Biochemist: The target is a Parcubacteria protein annotated as "RNA signal recognition particle", and the binder is a 63-residue minibinder.

Target: MAKYVDGFVFTVPEKNLSIYKKMAKEASVVWKKFGALDYKECRANNLSPDMHGMKAWSFPKMVKPKQGEEIWFSFIVYKSKKDRDAVNKKVMEYFNKKYANVEMKMPFDMKRFCTAGFTVEVE

Starting binder: MKTKLEQMVEVLMRMTGIKDKEKAEDLLFSQPPVARMILPAKLKYGKNPTDEEIEEIFKEFLN

Predicted starting complex, target first:
Amino acid sequence: MAKYVDGFVFTVPEKNLSIYKKMAKEASVVWKKFGALDYKECRANNLSPDMHGMKAWSFPKMVKPKQGEEIWFSFIVYKSKKDRDAVNKKVMEYFNKKYANVEMKMPFDMKRFCTAGFTVEVE
Amino acid sequence: MKTKLEQMVEVLMRMTGIKDKEKAEDLLFSQPPVARMILPAKLKYGKNPTDEEIEEIFKEFLN
């Protein structure tokens, strides 16, 4: 079966960088524990490369970051689509148990993100 | 013997009208990973939520 990838493009306020990284580190450990093949959280470095007059669409136009926000690209790789569903069930059950009765703040805006699932055709 | 995950999926199905449990799970699993760490079932109340409390959280989470 082909490997599968969940991809995400979203924004995180610059002021929340430290707390976002801490939460993403734990998520990375837990997803990998339950079978994810890879987990990356990438903060934008070069969003507006000089295209020398060539046409390209841009991540900023897609997610429309506000002043003080940074664009992130994150992805999780799984053994298959079926395995992605199984891993996500285990991860959700783990966090539902671990963070029962714990109040936590959302470190980014849930209304401005893009997500999709992808089949790995070449590696 | 319903797990919290099962309860959340059932509430999501009612709120969205999704009839297929696997499709409702897919919607939940399509949220960003860190957002799912901050599973809203407990954020507001600090206890095991009722279905109505889960629904209220999903309105904030899914909007």

How does it sit?

Structural biologist: Every structure and outcome here is a model's prediction, and real binding may differ. Binder residues P32 to I38, mostly in helix 3, cover a hydrophobic target surface that includes M23, W31, M106 and F108. From helix 2, the binder's F29 lies against the target's N88, K89 and M92, while D26 forms a salt bridge with target R84.

Biochemist: The opening round is R36M+P40E+K42R. R36 touches the target's W31 and M92 and hydrogen-bonds to N88, P40 has no stable partner, and K42 meets target A100. What happens?

Structural biologist: The variant is predicted to bind much better and becomes the parent sequence. M36 keeps the packing, without the hydrogen bond. E40 lies along target M92, F95 and N96, its backbone bonding to N96, and R42 bonds to the backbone of target M104. The binder's A41 also pairs backbones with target N101. Removing proline frees a backbone NH, which may help, but no single substitution can be credited.

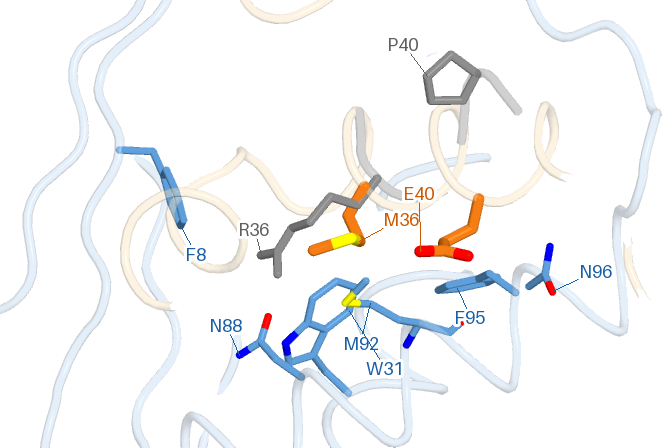
R36M and P40E near target W31, N88, M92, F95 and N96, with old side chains gray, new ones orange and target residues blue. The close-ups each come from a single predicted structure, whose polar contacts are dashed; some don't hold up in repeat predictions, and the text doesn't count them.

Biochemist: What about M36L, where methionine rests on the target's W31 and M92?

Structural biologist: It is predicted to weaken binding. Leucine touches the same residues, but binder A41 loses its bond to target N101. A branched side chain may fit less readily than flexible methionine.

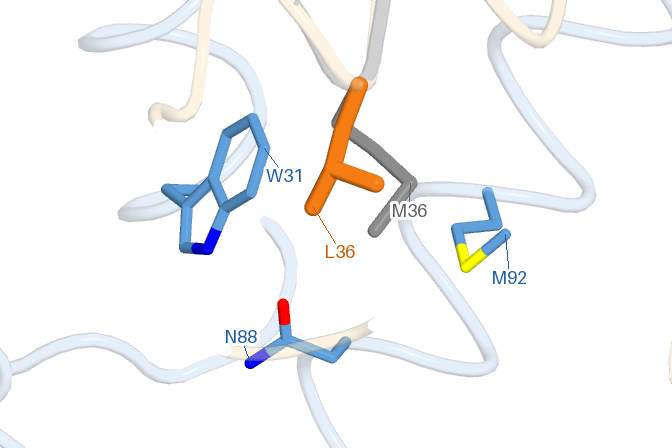
M36L beside target W31, N88 and M92.

Biochemist: Next is L5Y+A35D+L43E. L5 contacts target K89 and M92, A35 faces M106 and M110, and L43's backbone bonds to N96.

Structural biologist: That is predicted to be very damaging, with no reliable binding position. Aspartate's charge between two methionines is a plausible cause, though not isolated.

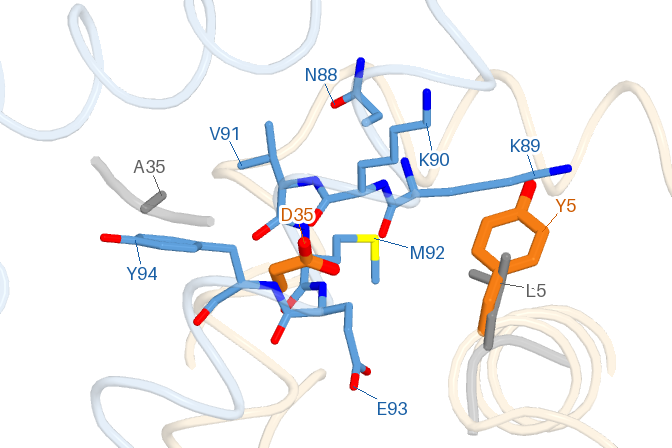
A35D and L5Y overlaid on the parent's pose, with target residues N88 to Y94.

Biochemist: And R42H+L43I? Those loop-end neighbours bond to the target's M104 and N96, respectively.

Structural biologist: The pair underperforms badly in silico. H42 keeps its bond, but I43 hardly reaches N96, and binder Y45 loses target E93 and N96. Isoleucine's branching near the backbone may distort the loop.

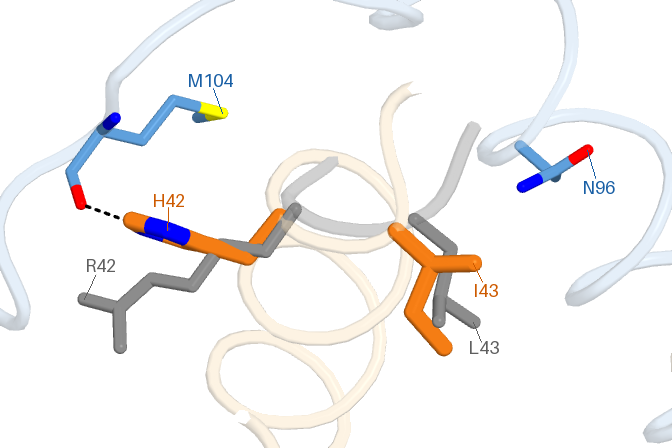
R42H and L43I with target N96 and M104.

Biochemist: How about L5F+V34F+K44W? L5 meets target K89 and M92, V34 nestles among Y20, M23, A24, P107 and F108, and K44's backbone bonds to N96.

Structural biologist: Predicted binding is far worse, and the placement is uncertain. Valine's enclosed pocket may lack room for a ring, although all three side chains grow.

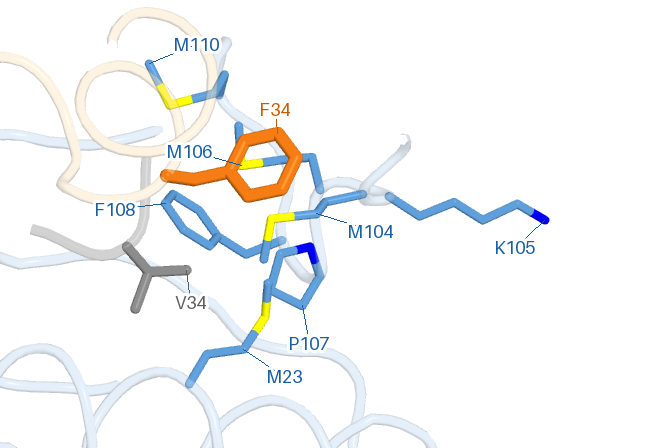
V34F overlaid on the parent's pose, near target M23, P107 and F108.

Biochemist: Then D26E+E40F+F61L. D26 pairs with target K81 and R84, E40 spans M92, F95 and N96, and F61, in helix 4, covers M106 and M110.

Structural biologist: These are predicted to weaken binding greatly. E26 preserves the salt bridges, but F40 retains only M92 and L61 just grazes M110. The lost packing and N96 bond probably matter.

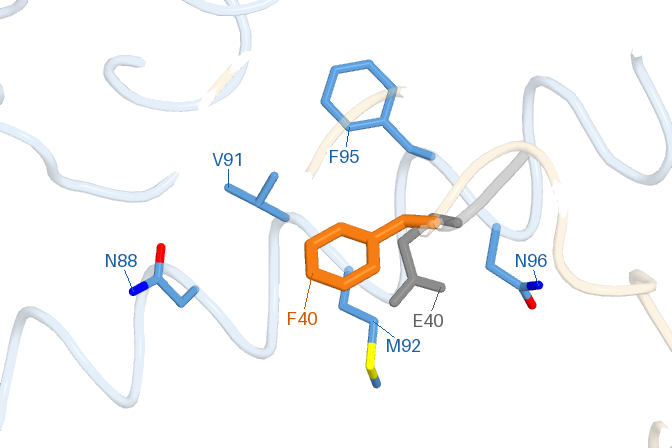
E40F near target M92, F95 and N96.

Biochemist: What of I38K+E40M+A41M? I38 contacts target M23, M104 and M106, E40 holds N96, and A41 touches Y99 and M104 while bonding to N101.

Structural biologist: The trio is predicted to bind far worse, with no dependable arrangement. Burying lysine among methionines could be costly, as could crowding position 41.

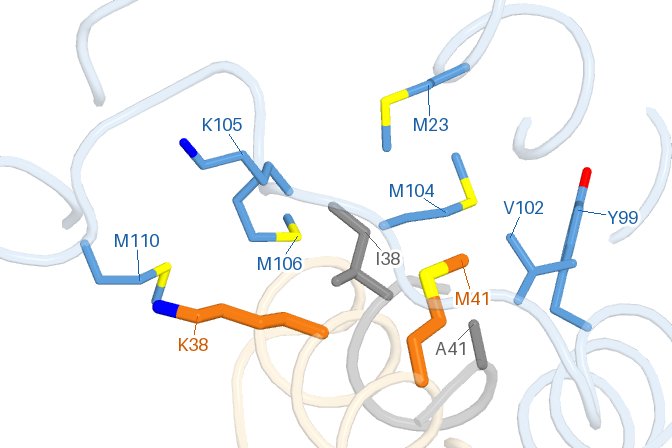
A41M and I38K among target M23, Y99, M104 and M106.

Biochemist: In Q31E+E60D, Q31 only brushes target F8, and E60 has no lasting contact. The result?

Structural biologist: A large predicted loss of binding, and no trustworthy pose. Those sparse contacts don't explain it.

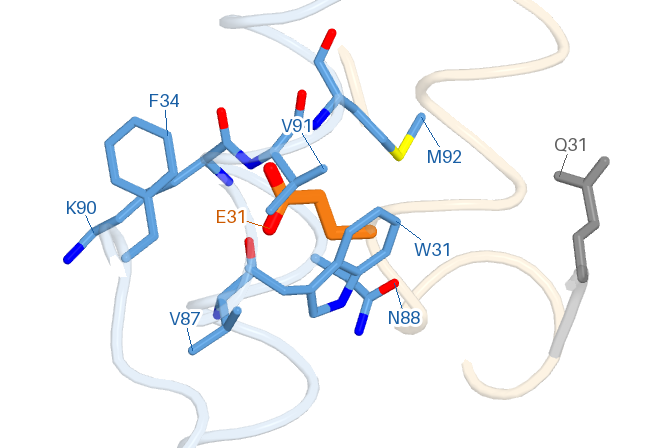
Q31E overlaid on the parent's pose, near target W31, N88 and M92.

Biochemist: Now P32S+E40R. P32 sits against target F8, F108, M110 and F113, and E40 against M92, F95 and N96.

Structural biologist: It underperforms by a wide margin in silico. R40 keeps that packing and hydrogen-bonds to M92 and N96, but S32 retains only F113, and binder A41 loses target N101. Small, polar serine probably cannot replace proline's ring in an aromatic cluster.

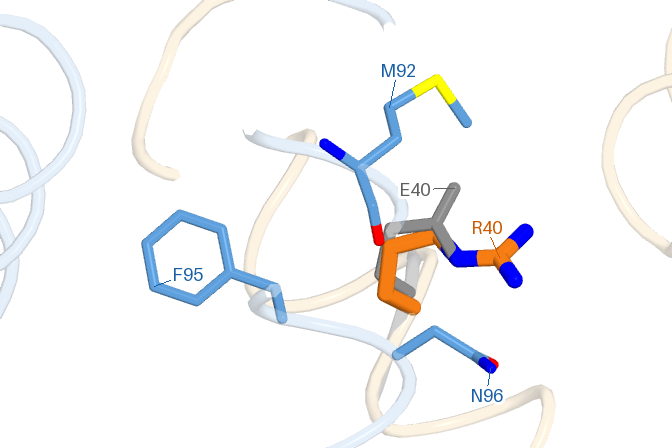
E40R with target M92, F95 and N96.

Biochemist: And E40S alone, at that same patch?

Structural biologist: It is predicted to be tolerated, with essentially no change, so the parent sequence stays. Serine still touches target M92 and F95 and keeps the backbone bond to N96. Glutamate's charge seems dispensable.

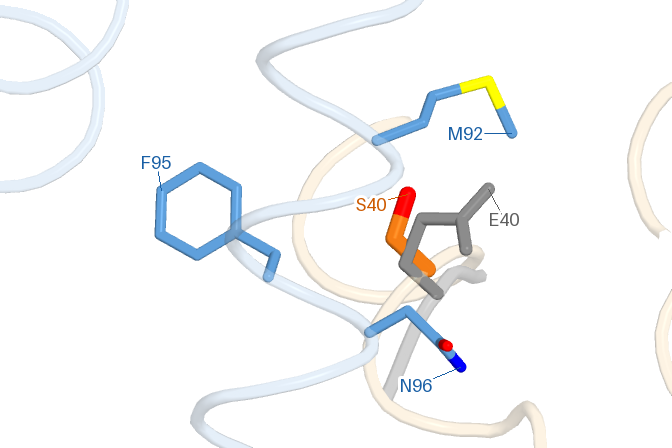
E40S against target M92, F95 and N96.

Biochemist: What does L5Y+A41G do? L5 lies on target K89 and M92, and A41 on Y99 and M104, with its backbone bonded to N101.

Structural biologist: This is predicted to be advantageous and becomes the parent sequence. Y5 keeps leucine's partners. G41 gives up the packing but retains the bond, and binder L39 now reaches target M106. Glycine may let the helix end settle closer, though either substitution could be responsible. L5Y looks less likely to explain the earlier loss with A35D and L43E.

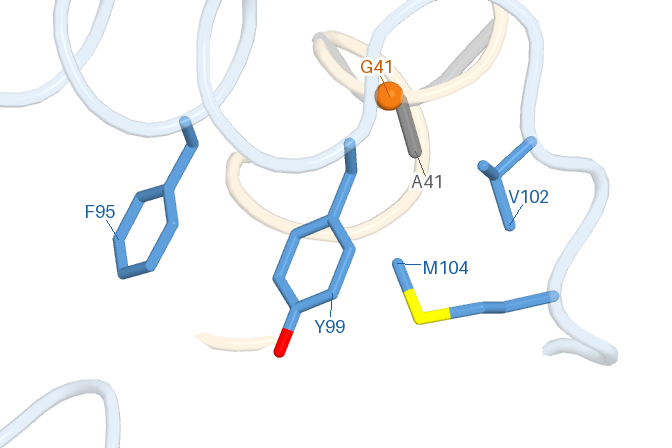
A41G near target F95, Y99, V102 and M104.

Biochemist: Next, E40L+N63L. E40 still meets target M92, F95 and N96, while N63 skims K111.

Structural biologist: Together they are predicted to bind much worse. Both keep their contacts, so the cause is unclear, although binder L39 loses target M106 and S30 packs less against T115.

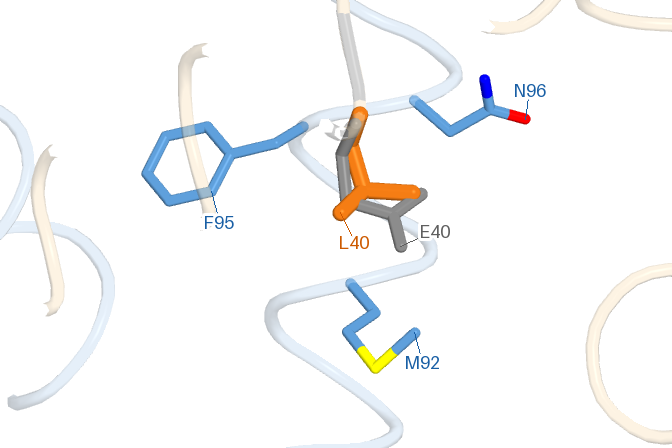
E40L beside target M92, F95 and N96.

Biochemist: And M36Y+M37Q+F61Y? M36 touches target W31, V91 and M92, M37 touches M23, E26, F95 and Y99, and F61 touches M110 and F113.

Structural biologist: The combination is predicted to be severely damaging. Y36 gains a hydrogen bond to target N88, Q37 bonds to M23 and E26, and Y61 trades F113 for M106. However, binder S30 loses target T115, and V34 loses P107. The new bonds may not repay the cost of burying polar groups.

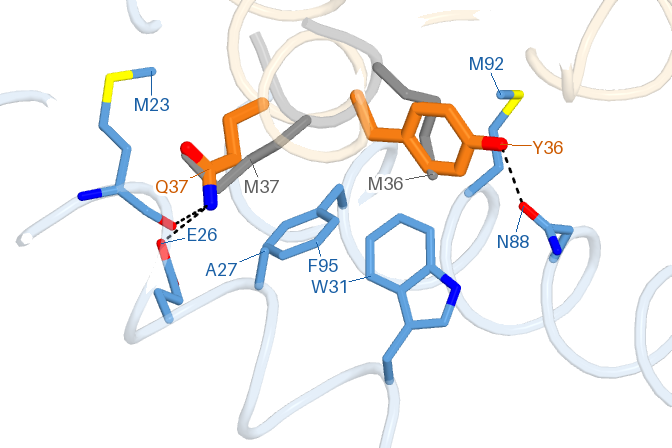
M37Q and M36Y among target M23, E26, W31, N88 and F95.

Biochemist: How does D26N+E40L+N63D fare? D26 bridges to target K81 and R84, E40 bonds to N96, and N63 lightly touches K111.

Structural biologist: Far worse in silico, without a convincing pose. Neutral asparagine cannot form those salt bridges, but E40L, common to two poor variants, is also suspect.

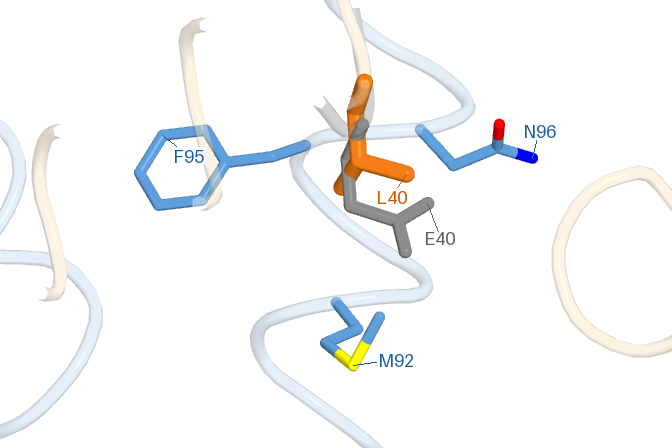
E40L with target M92, F95 and N96.

Biochemist: Take P33A+F61I. P33 rests on the target's F8, W31 and Y39, and F61 on M110 and F113.

Structural biologist: They are predicted to weaken binding sharply, leaving the placement unresolved. Both remove a ring from a hydrophobic contact, and proline may also help start helix 3.

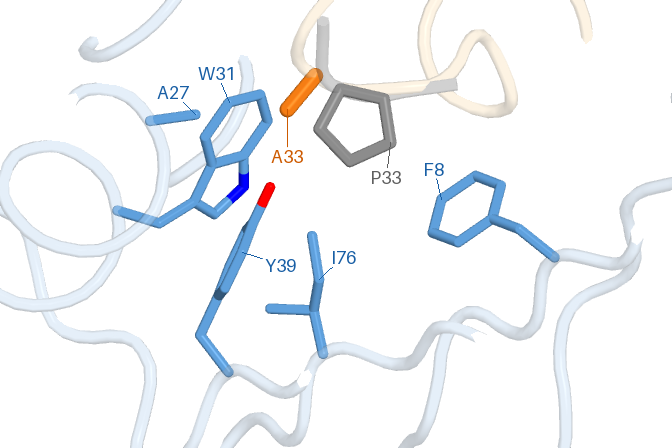
P33A near target F8, W31, Y39 and I76.

Biochemist: What about L39Y, where leucine contacts target M106?

Structural biologist: It is predicted to strengthen binding and is carried forward. Tyrosine covers both M106 and M110. Binder P32 and E60 also gain target M110, while F61 loses it. Aromatic rings pack well against methionine, which likely explains the gain.

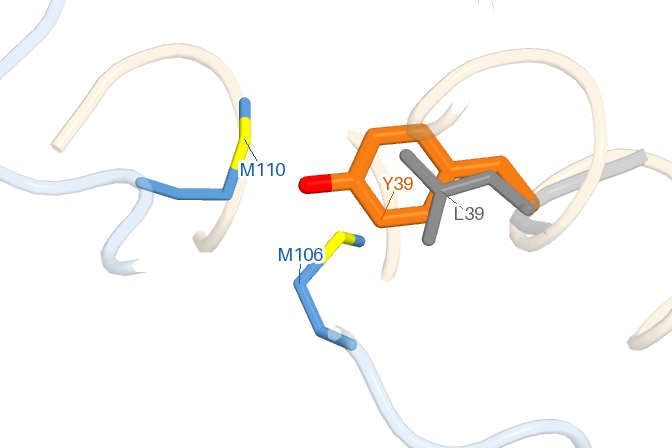
L39Y against target M106 and M110.

Biochemist: Which design is best overall?

Structural biologist: That one, carrying L5Y+R36M+L39Y+P40E+A41G+K42R. It is predicted to bind far better than the start, with a confidently modelled interface.

Final binder: MKTKYEQMVEVLMRMTGIKDKEKAEDLLFSQPPVAMMIYEGRLKYGKNPTDEEIEEIFKEFLN

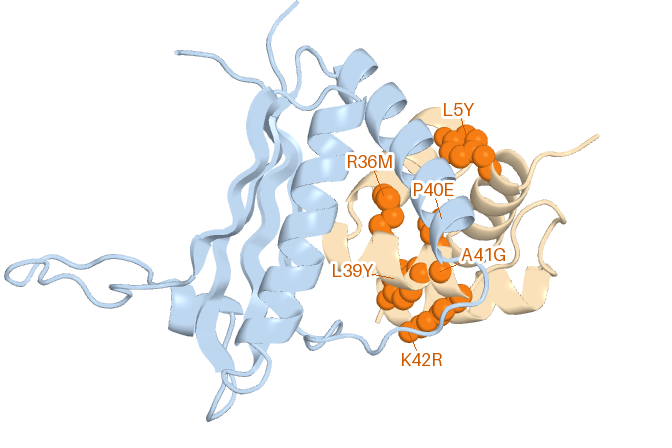
The final complex, with the target pale blue, the binder pale orange and side chains that differ from the start as orange spheres.

Biochemist: So what does this target want?

Structural biologist: The predictions favor a close-fitting hydrophobic core on the binder: prolines at 32 and 33 against the target's aromatics, small residues at 34 and 35, and nonpolar ones at 37 and 38. The clearest single-substitution evidence supports methionine over leucine at 36 and tyrosine over leucine at 39.

Around that core, they favor F29 against target M92, an acid at 26 facing target K81 and R84, and a loop whose backbone bonds to target N96 and N101. Glutamate or serine suits binder position 40, and the best design has glycine at 41 and phenylalanine at 61.

They argue against charged or polar groups in the core, a ring at 34 and large hydrophobic residues at 40. Those cautions are tentative, since each comes from substitutions made in combination.